# Side-chain replacements in a nanobody against a starvation-inducible DNA-binding protein

The target is a bacterial starvation-inducible DNA-binding protein. The site lies on its helices and combines an acidic stretch with a tryptophan, nearby basic residues and a group of methionines. The binder is a nanobody (VHH) of 124 residues, and both chains are numbered sequentially as shown.

Target sequence: MLDNTNRLCVDAIARALADTHMLYMKAHNFHWNVEGPQFQALHAMFEEQYTDLAEASDELAERIRALGAYAPGTSAEFAKLATVRETEGRLSATEMLSETVKDYETVAETLRAGIAQADDAGDDVTAGMLTDRLEWHDKAAWMMRAMLA

Starting nanobody: QVQLQESGGGLVQAGGSLRLSCAASGRTISSRAMGWFRQAPGKEREFVAAVRRKSGTTYYADSVKGRFTISRDNAKNTVFLQMNSLKPEDTAVYYCAGIRFAVFLSLPGAWDYWGKGTQVTVSS

Structure prediction before any mutation:
Amino acid sequence: MLDNTNRLCVDAIARALADTHMLYMKAHNFHWNVEGPQFQALHAMFEEQYTDLAEASDELAERIRALGAYAPGTSAEFAKLATVRETEGRLSATEMLSETVKDYETVAETLRAGIAQADDAGDDVTAGMLTDRLEWHDKAAWMMRAMLA
Amino acid sequence: QVQLQESGGGLVQAGGSLRLSCAASGRTISSRAMGWFRQAPGKEREFVAAVRRKSGTTYYADSVKGRFTISRDNAKNTVFLQMNSLKPEDTAVYYCAGIRFAVFLSLPGAWDYWGKGTQVTVSS
């Protein structure tokens, strides 16, 4: 049975899941569409990112299931829950990198809020999972900022 | 606590084959990907191949694509590199590595755990 504390954790994970899925879609788009002198490196980088984001989505959704709730799984559900916005228009390689950095910073805030909720609930597993995602996003953002310098 | 143990290196004639093994223990089990790098004398450590733990997706350096195959046995926490059609240019110390967060796979600095290496020598 889902108590109020577990429901708040489920809500936090669902927001992280929605943002993670939106990032997956955007990284896929950028993988397909990137152009320019950095093509080889960026094409590979976006593929590595969307692959990891897909694996992370599966883990987050399965944690929601382990807590006894149904995971959101439709485009409409993700759009409602996500704080990451869809890409508008055609972006240059530099714009793709810059947008991705901003998005990863946005998701970091979603993850920090979820970690705080999981800590309040004593849900060490959820807190650990979200902390791992936060480290991933911070590291990737730092490296992409270095590419933009 | 984290250990990566390579085996299977040695001397082989050009055109021959070797199979490297890497046994993982401790925190390396939670790595999102495992892989192989190599370093020839006087050169930088270079990416060879990687495999993701969950999806099984594989990645290869262009110089080895079609000749090398990376695989893993999750039950034994072991990663393998099957090296066929070996060339003298493949001579190097081969290092097993693990990465907790699998981005920038071709950069050695992104990898968290490293084995001690095993020598592969390909003679003419």
């Amino acid at each position: 049975m889902l108590d109020n504390t577990n429901r708040l954790c489920v809500d936090a994970i669902a927001r992280a899941l929605a943002d993670t899925h939106m990032l997956y879609m955007k990284a896929h788009n950028f993988h397909w569409n990137v152009e320019g002198p950095q093509f080889q490196a960026l094409h590979a980088m976006f593929e590595e990112q969307y692959t990891d984001l897909a694996e992370a989505s599966d883990e987050l959704a399965e944690r929601i299931r382990a807590l006894g709730a149904y995971a959101p799984g439709t485009s409409a559900e993700f759009a409602k829950l996500a704080t990451v916005r869809e890409t508008e228009g055609r972006l240059s390689a530099t714009e793709m990198l810059s947008e991705t950095v901003k998005d990863y910073e946005t998701v970091a805030e979603t993850l920090r809020a979820g970690i705080a909720q999981a800590d309040d609930a004593g849900d060490d597993v959820t807190a650990g999972m979200l902390t791992d995602r936060l480290e991933w996003h911070d590291k990737a953002a730092w490296m992409m900022r270095a590419m933009l310098a | 606590q984290v250990q990566l143990q390579e085996s299977g290196g040695g001397l082989v004639q050009a055109g021959g084959s070797l199979r490297l093994s890497c046994a993982a223990s401790g925190r390396t089990i939670s790595s999102r990907a495992m892989g192989w790098f190599r370093q020839a004398p006087g050169k930088e450590r270079e990416f060879v191949a990687a495999v993701r733990r969950k999806s099984g997706t594989t990645y290869y350096a262009d110089s080895v694509k079609g000749r090398f195959t990376i695989s893993r046995d999750n039950a034994k926490n072991t990663v393998f590199l099957q090296m066929n059609s070996l060339k003298p240019e493949d001579t190097a110390v081969y290092y097993c590595a693990g990465i907790r967060f699998a981005v920038f796979l071709s950069l050695p600095g992104a990898w968290d755990y490293w084995g001690k290496g095993t020598q592969v020598t390909v003679s003419s």

All structures and binding effects described here are predicted by computation, not measured in a laboratory.

In the starting model, the nanobody's CDR1 and CDR2 loops face the acidic stretch: target E48, D52, E55, D58 and E59. CDR3 reaches from E48 to target E135, W136, K139 and the methionines. Each mutant is made from, and compared with, the current lead, meaning the best design so far.

## The acidic stretch and the surfaces beside it

The first mutant combines R32Y in CDR1 with S55T in CDR2 and is a far poorer predicted binder. In the current lead, R32 forms salt bridges with target D52, E55 and E59, while S55 hydrogen-bonds to target E55 through both backbone and side chain. Tyrosine removes the positive charge, and threonine adds a methyl group at a close contact. Either could be responsible, but the mutant has no reliable binding geometry to inspect.

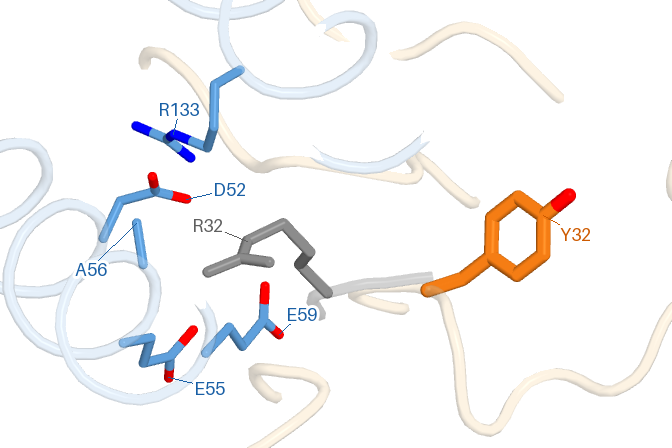
R32Y near target D52, E55, E59 and R133, with the old side chain gray, the new one orange and target residues blue. Dashes in these pictures mark polar contacts in a single prediction; the text follows the consensus of the predictions, so the two can differ.

F101G in CDR3 is predicted to be tolerated, ranking about level with the current lead without displacing it. The phenylalanine rests against target D132, E135 and W136, whereas glycine only grazes W136 and K139. Elsewhere, nanobody D112 gains a salt bridge to target K139. The ring appears dispensable, although the new ion pair may be offsetting its loss.

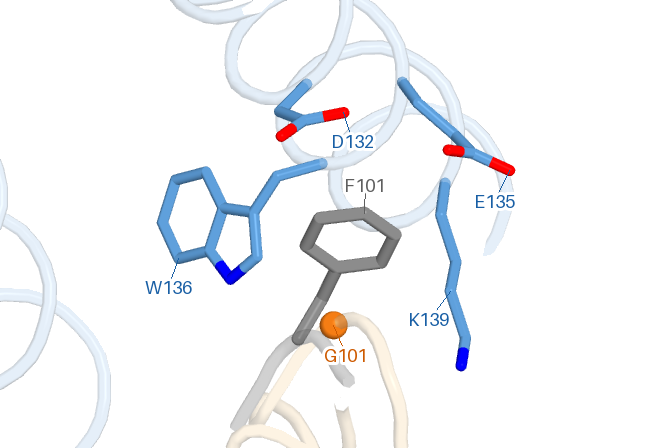
F101G beside target D132, E135, W136 and K139.

R52K in CDR2 ranks far worse. The arginine forms salt bridges with target D52 and E55, lies against T51 and D52, and hydrogen-bonds to the backbone of E48. With lysine, the complex cannot be modelled with confidence. Since the charge is unchanged, the likely requirement is arginine's reach and its flat guanidinium group, which can donate hydrogen bonds in several directions.

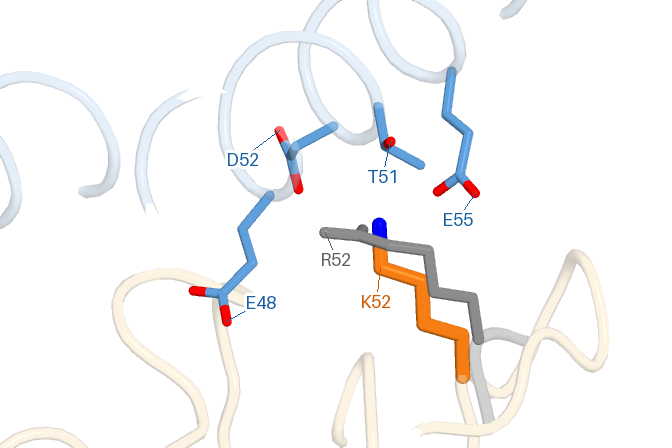
R52K among target E48, T51, D52 and E55.

Together, the CDR3 replacements A102R and F104V come out far behind in the prediction. Nanobody F104 sits against target M45, M143 and M147, whose flexible, sulfur-containing side chains suit an aromatic ring, while A102 only brushes target E48, D52 and W136. Valine may be too short for the methionines, or arginine too large for its space despite the nearby acids. No dependable arrangement emerges to distinguish these explanations.

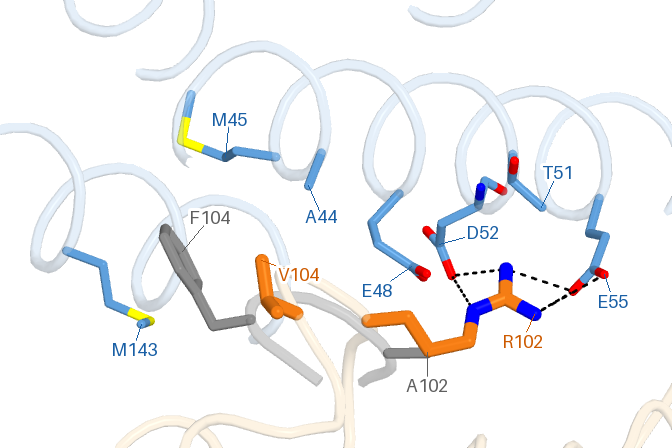
F104V and A102R with target residues including M45, E48, D52 and M143.

The mutant carrying K54I in CDR2 and A110G in CDR3 is a poorer predicted binder. Isoleucine keeps the lysine's contact with target E55 but loses its packing and salt bridge with D58. Glycine preserves the backbone hydrogen bond from position 110 to target K139, and nanobody D62 gains a hydrogen bond to target Q40. The lost charge is a plausible cause, though a more flexible CDR3 could also contribute.

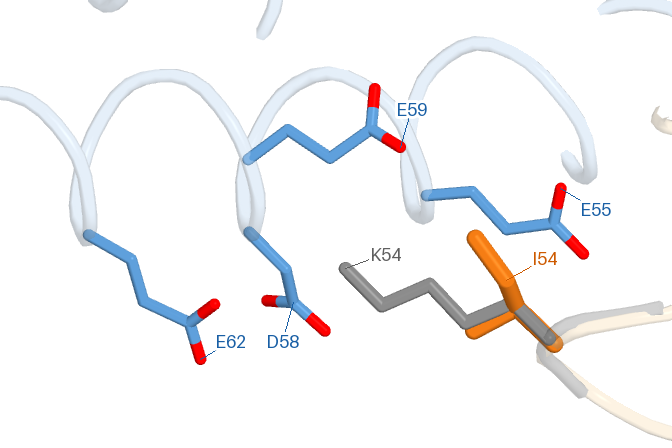
K54I facing target E55, D58, E59 and E62.

Pairing T57S in CDR2 with F104Q is predicted to be severely damaging, so the starting design remains the current lead. T57 makes only marginal contact with target T51, whereas F104 covers the methionines, a nonpolar surface that offers little to a glutamine amide. Suspicion therefore falls on F104Q, but the replacements are not separated and the mutant's placement is uncertain.

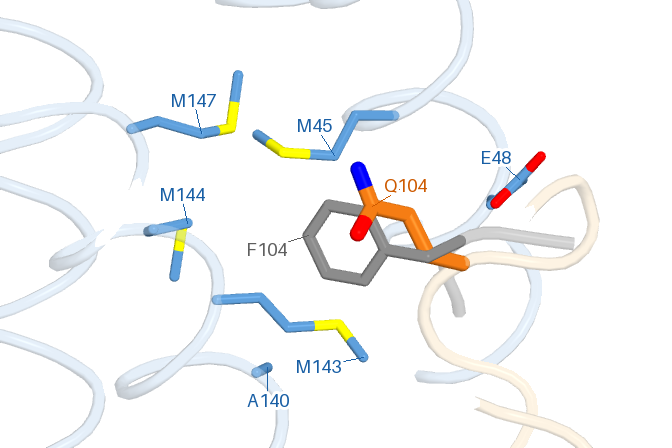
F104Q at target M45, M143, M144 and M147.

## Around target Q49, D52 and W136

R32E with V103T in CDR3 comes out ahead in the prediction, and both replacements pass into the current lead. Threonine retains valine's packing against target W136, adds contact with K139 and A140, and hydrogen-bonds to Q49. The backbones of nanobody F101 and A102 also gain hydrogen bonds to target K139 and W136, respectively.

E32, in contrast, gives up the arginine's salt bridges and puts a negative charge near target D52, although it removes a positive charge from beside target R133. Nanobody K54 also loses its bridge to target D58. The CDR3 gains plausibly outweigh these costs, but the result belongs to the pair.

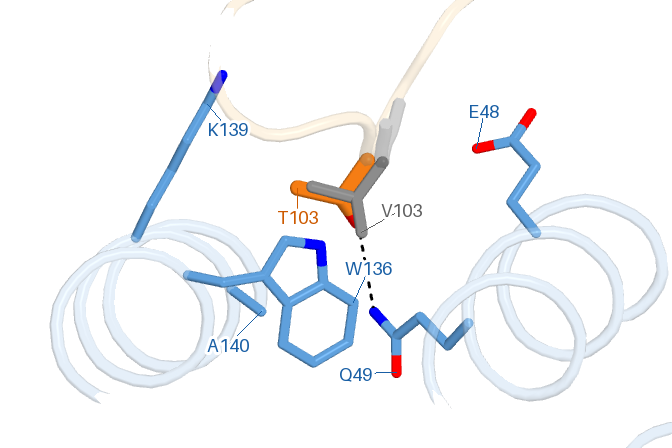
V103T among target E48, Q49, W136, K139 and A140.

Y59W in CDR2, combined with T103R, ranks far worse. In the current lead, Y59 leans on target E48, and T103 fits between target Q49 and W136. Both replacements add bulk, so crowding is a reasonable inference, though there is no trustworthy model of the complex to confirm it.

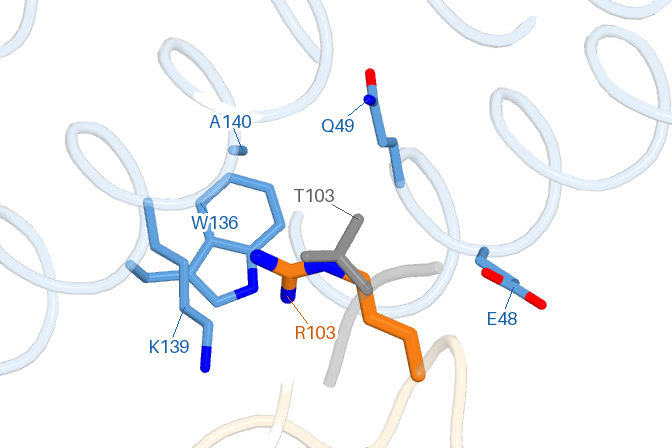
T103R with target E48, Q49, W136, K139 and A140.

I29F in CDR1 is predicted to be neutral and is not carried forward. Neither side chain makes a consistent contact with the target, which probably explains the lack of effect.

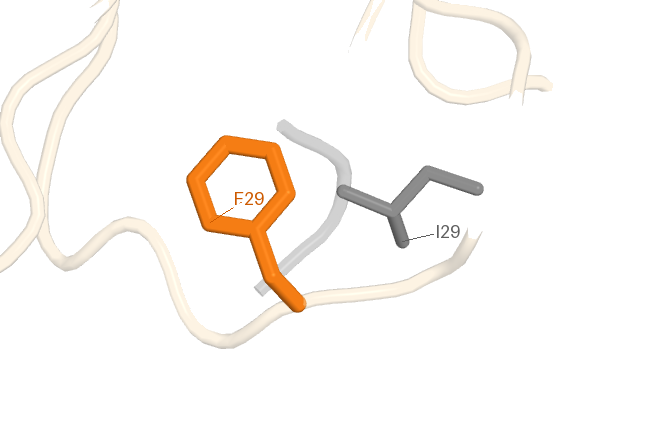
I29F, with the old binder laid onto the new pose and no target residue near enough to draw.

E32Q together with I99F in CDR3 gives a far poorer predicted binder. E32 sits near the like-charged target D52, and I99 lightly touches target K139. Glutamine should ease the repulsion, while phenylalanine might disturb the shape of CDR3. The mutant cannot be placed reliably, and the existing contacts do not explain so large a loss.

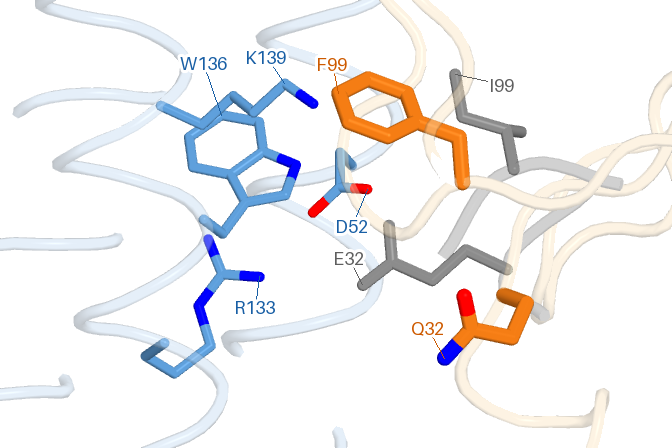
E32Q and I99F near target D52, R133, W136 and K139.

## CDR2 along target T51 to E59

T57V is predicted to be advantageous and joins the current lead. Where threonine hardly meets target T51, valine packs against it. The two side chains have nearly the same shape, so exchanging a hydroxyl for a methyl group probably gives the methyl of T51 a better nonpolar partner. Here the gain can be assigned to a single replacement.

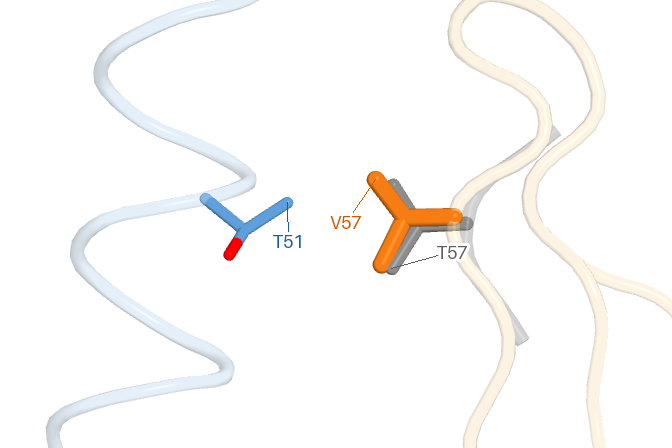
T57V next to target T51.

K54N falls far behind in the prediction. In the current lead, K54 forms a salt bridge with target E59, which asparagine reduces to a hydrogen bond. Nanobody V57 also loses its packing on target T51. Nanobody R53 picks up a bridge to E59, and E32 no longer sits close to target D52, but these shifts evidently do not compensate. As with the K54I mutant, the result suggests that a long, positive side chain suits this position.

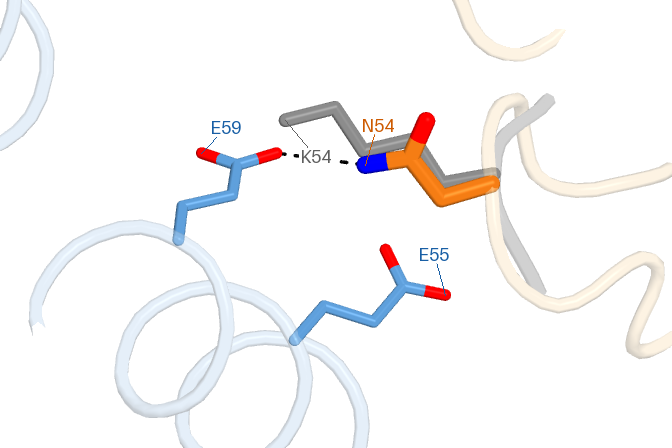
K54N opposite target E55 and E59.

The combination of S55N and A102M is predicted to be highly damaging. S55 is hydrogen-bonded to target E55, and the backbone of A102 to target W136. Larger side chains could push either backbone away from its partner, but the mutant yields no convincing complex and neither replacement can be singled out.

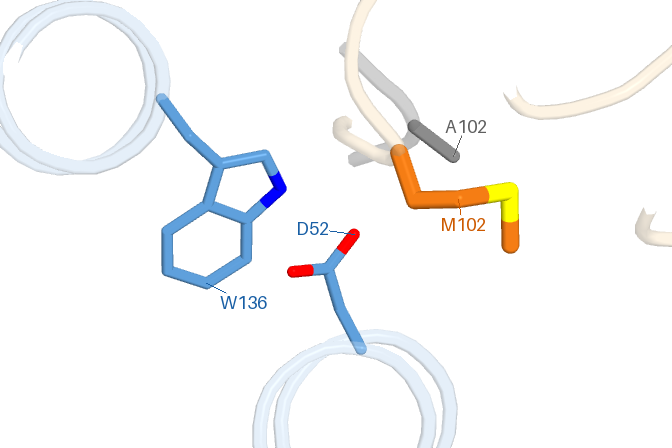
A102M near target D52 and W136, with the mutant laid onto the earlier design's pose.

## The CDR1 and CDR3 contacts

E32R with F101V is a better predicted binder and becomes the current lead. Restoring arginine exchanges the repulsion from target D52 for salt bridges with D52, E55 and E59, despite the proximity of target R133. V101 packs against target E135, W136 and K139, giving up the D132 contact and the backbone hydrogen bond to K139.

The neighbours adjust as well. Nanobody R52 regains its hydrogen bond to the target E48 backbone but loses packing on E55, K54 trades its E59 bridge for packing on target E55 and D58, and A102 loses its bond to target W136. Better charge matching is an attractive explanation, although valine's share cannot be separated.

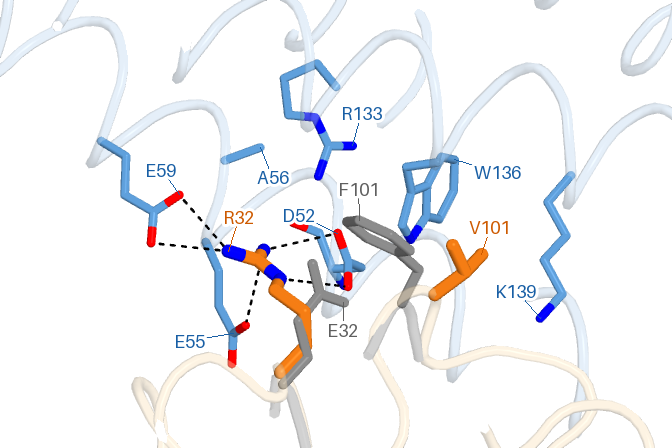
F101V and E32R with target D52, E55, E59, R133, W136 and K139.

L105R in CDR3 ranks far worse and is not kept. The leucine lies against target E48, and although arginine could in principle pair with that acid, no credible bound arrangement results. Leucine may instead be fitting against the nonpolar stem of the glutamate, in a space ill suited to a longer, charged group.

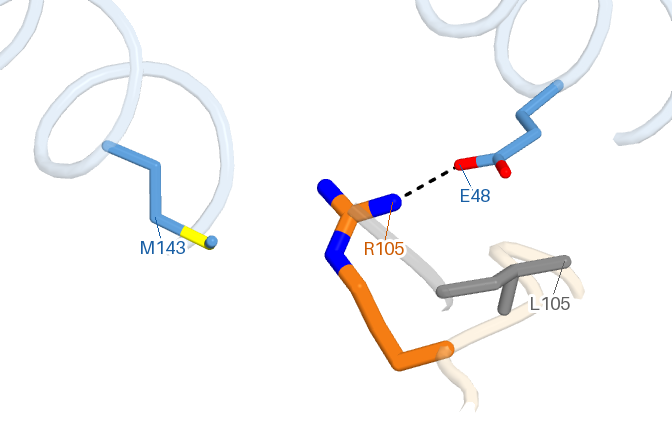
L105R near target E48 and M143.

## The interface as a whole

The best design overall carries T57V, F101V and V103T, with position 32 returned to arginine. It is a far better predicted binder than the starting nanobody, and its interface is modelled with confidence.

Final nanobody: QVQLQESGGGLVQAGGSLRLSCAASGRTISSRAMGWFRQAPGKEREFVAAVRRKSGVTYYADSVKGRFTISRDNAKNTVFLQMNSLKPEDTAVYYCAGIRVATFLSLPGAWDYWGKGTQVTVSS

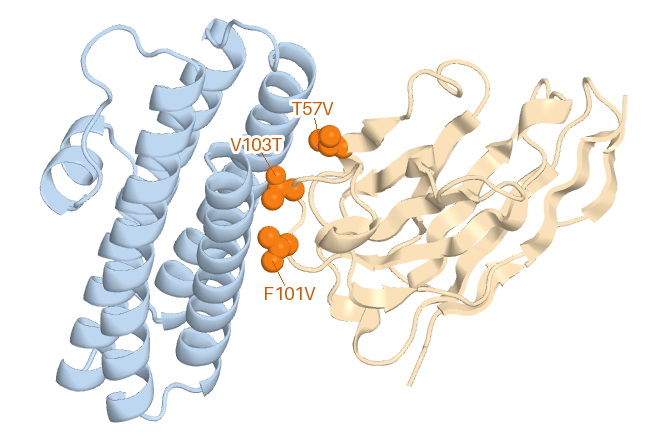
The final complex, with the target pale blue, the nanobody pale orange and side chains that differ from the start as orange spheres.

Along the target's acidic stretch, the predictions favor positive side chains on the nanobody: arginine specifically at 52, lysine at 54 and, less certainly, arginine at 32, which is never varied alone. Beside them, a small S55 hydrogen-bonds to target E55, a nonpolar V57 meets target T51, and Y59 and L105 rest on target E48.

In CDR3, they favor an aromatic F104 on the methionines and a compact, polar T103, which hydrogen-bonds to target E48 and Q49 in the final model. Position 101 accepts side chains smaller than phenylalanine, while nanobody R100 and D112 form salt bridges with target E135 and K139, respectively.

The clearest replacements to avoid are R52K, K54N and L105R. On the weaker evidence of paired replacements, the predictions also disfavor removing the ring at 104 or adding bulk at 55, 59, 99, 102 or 103.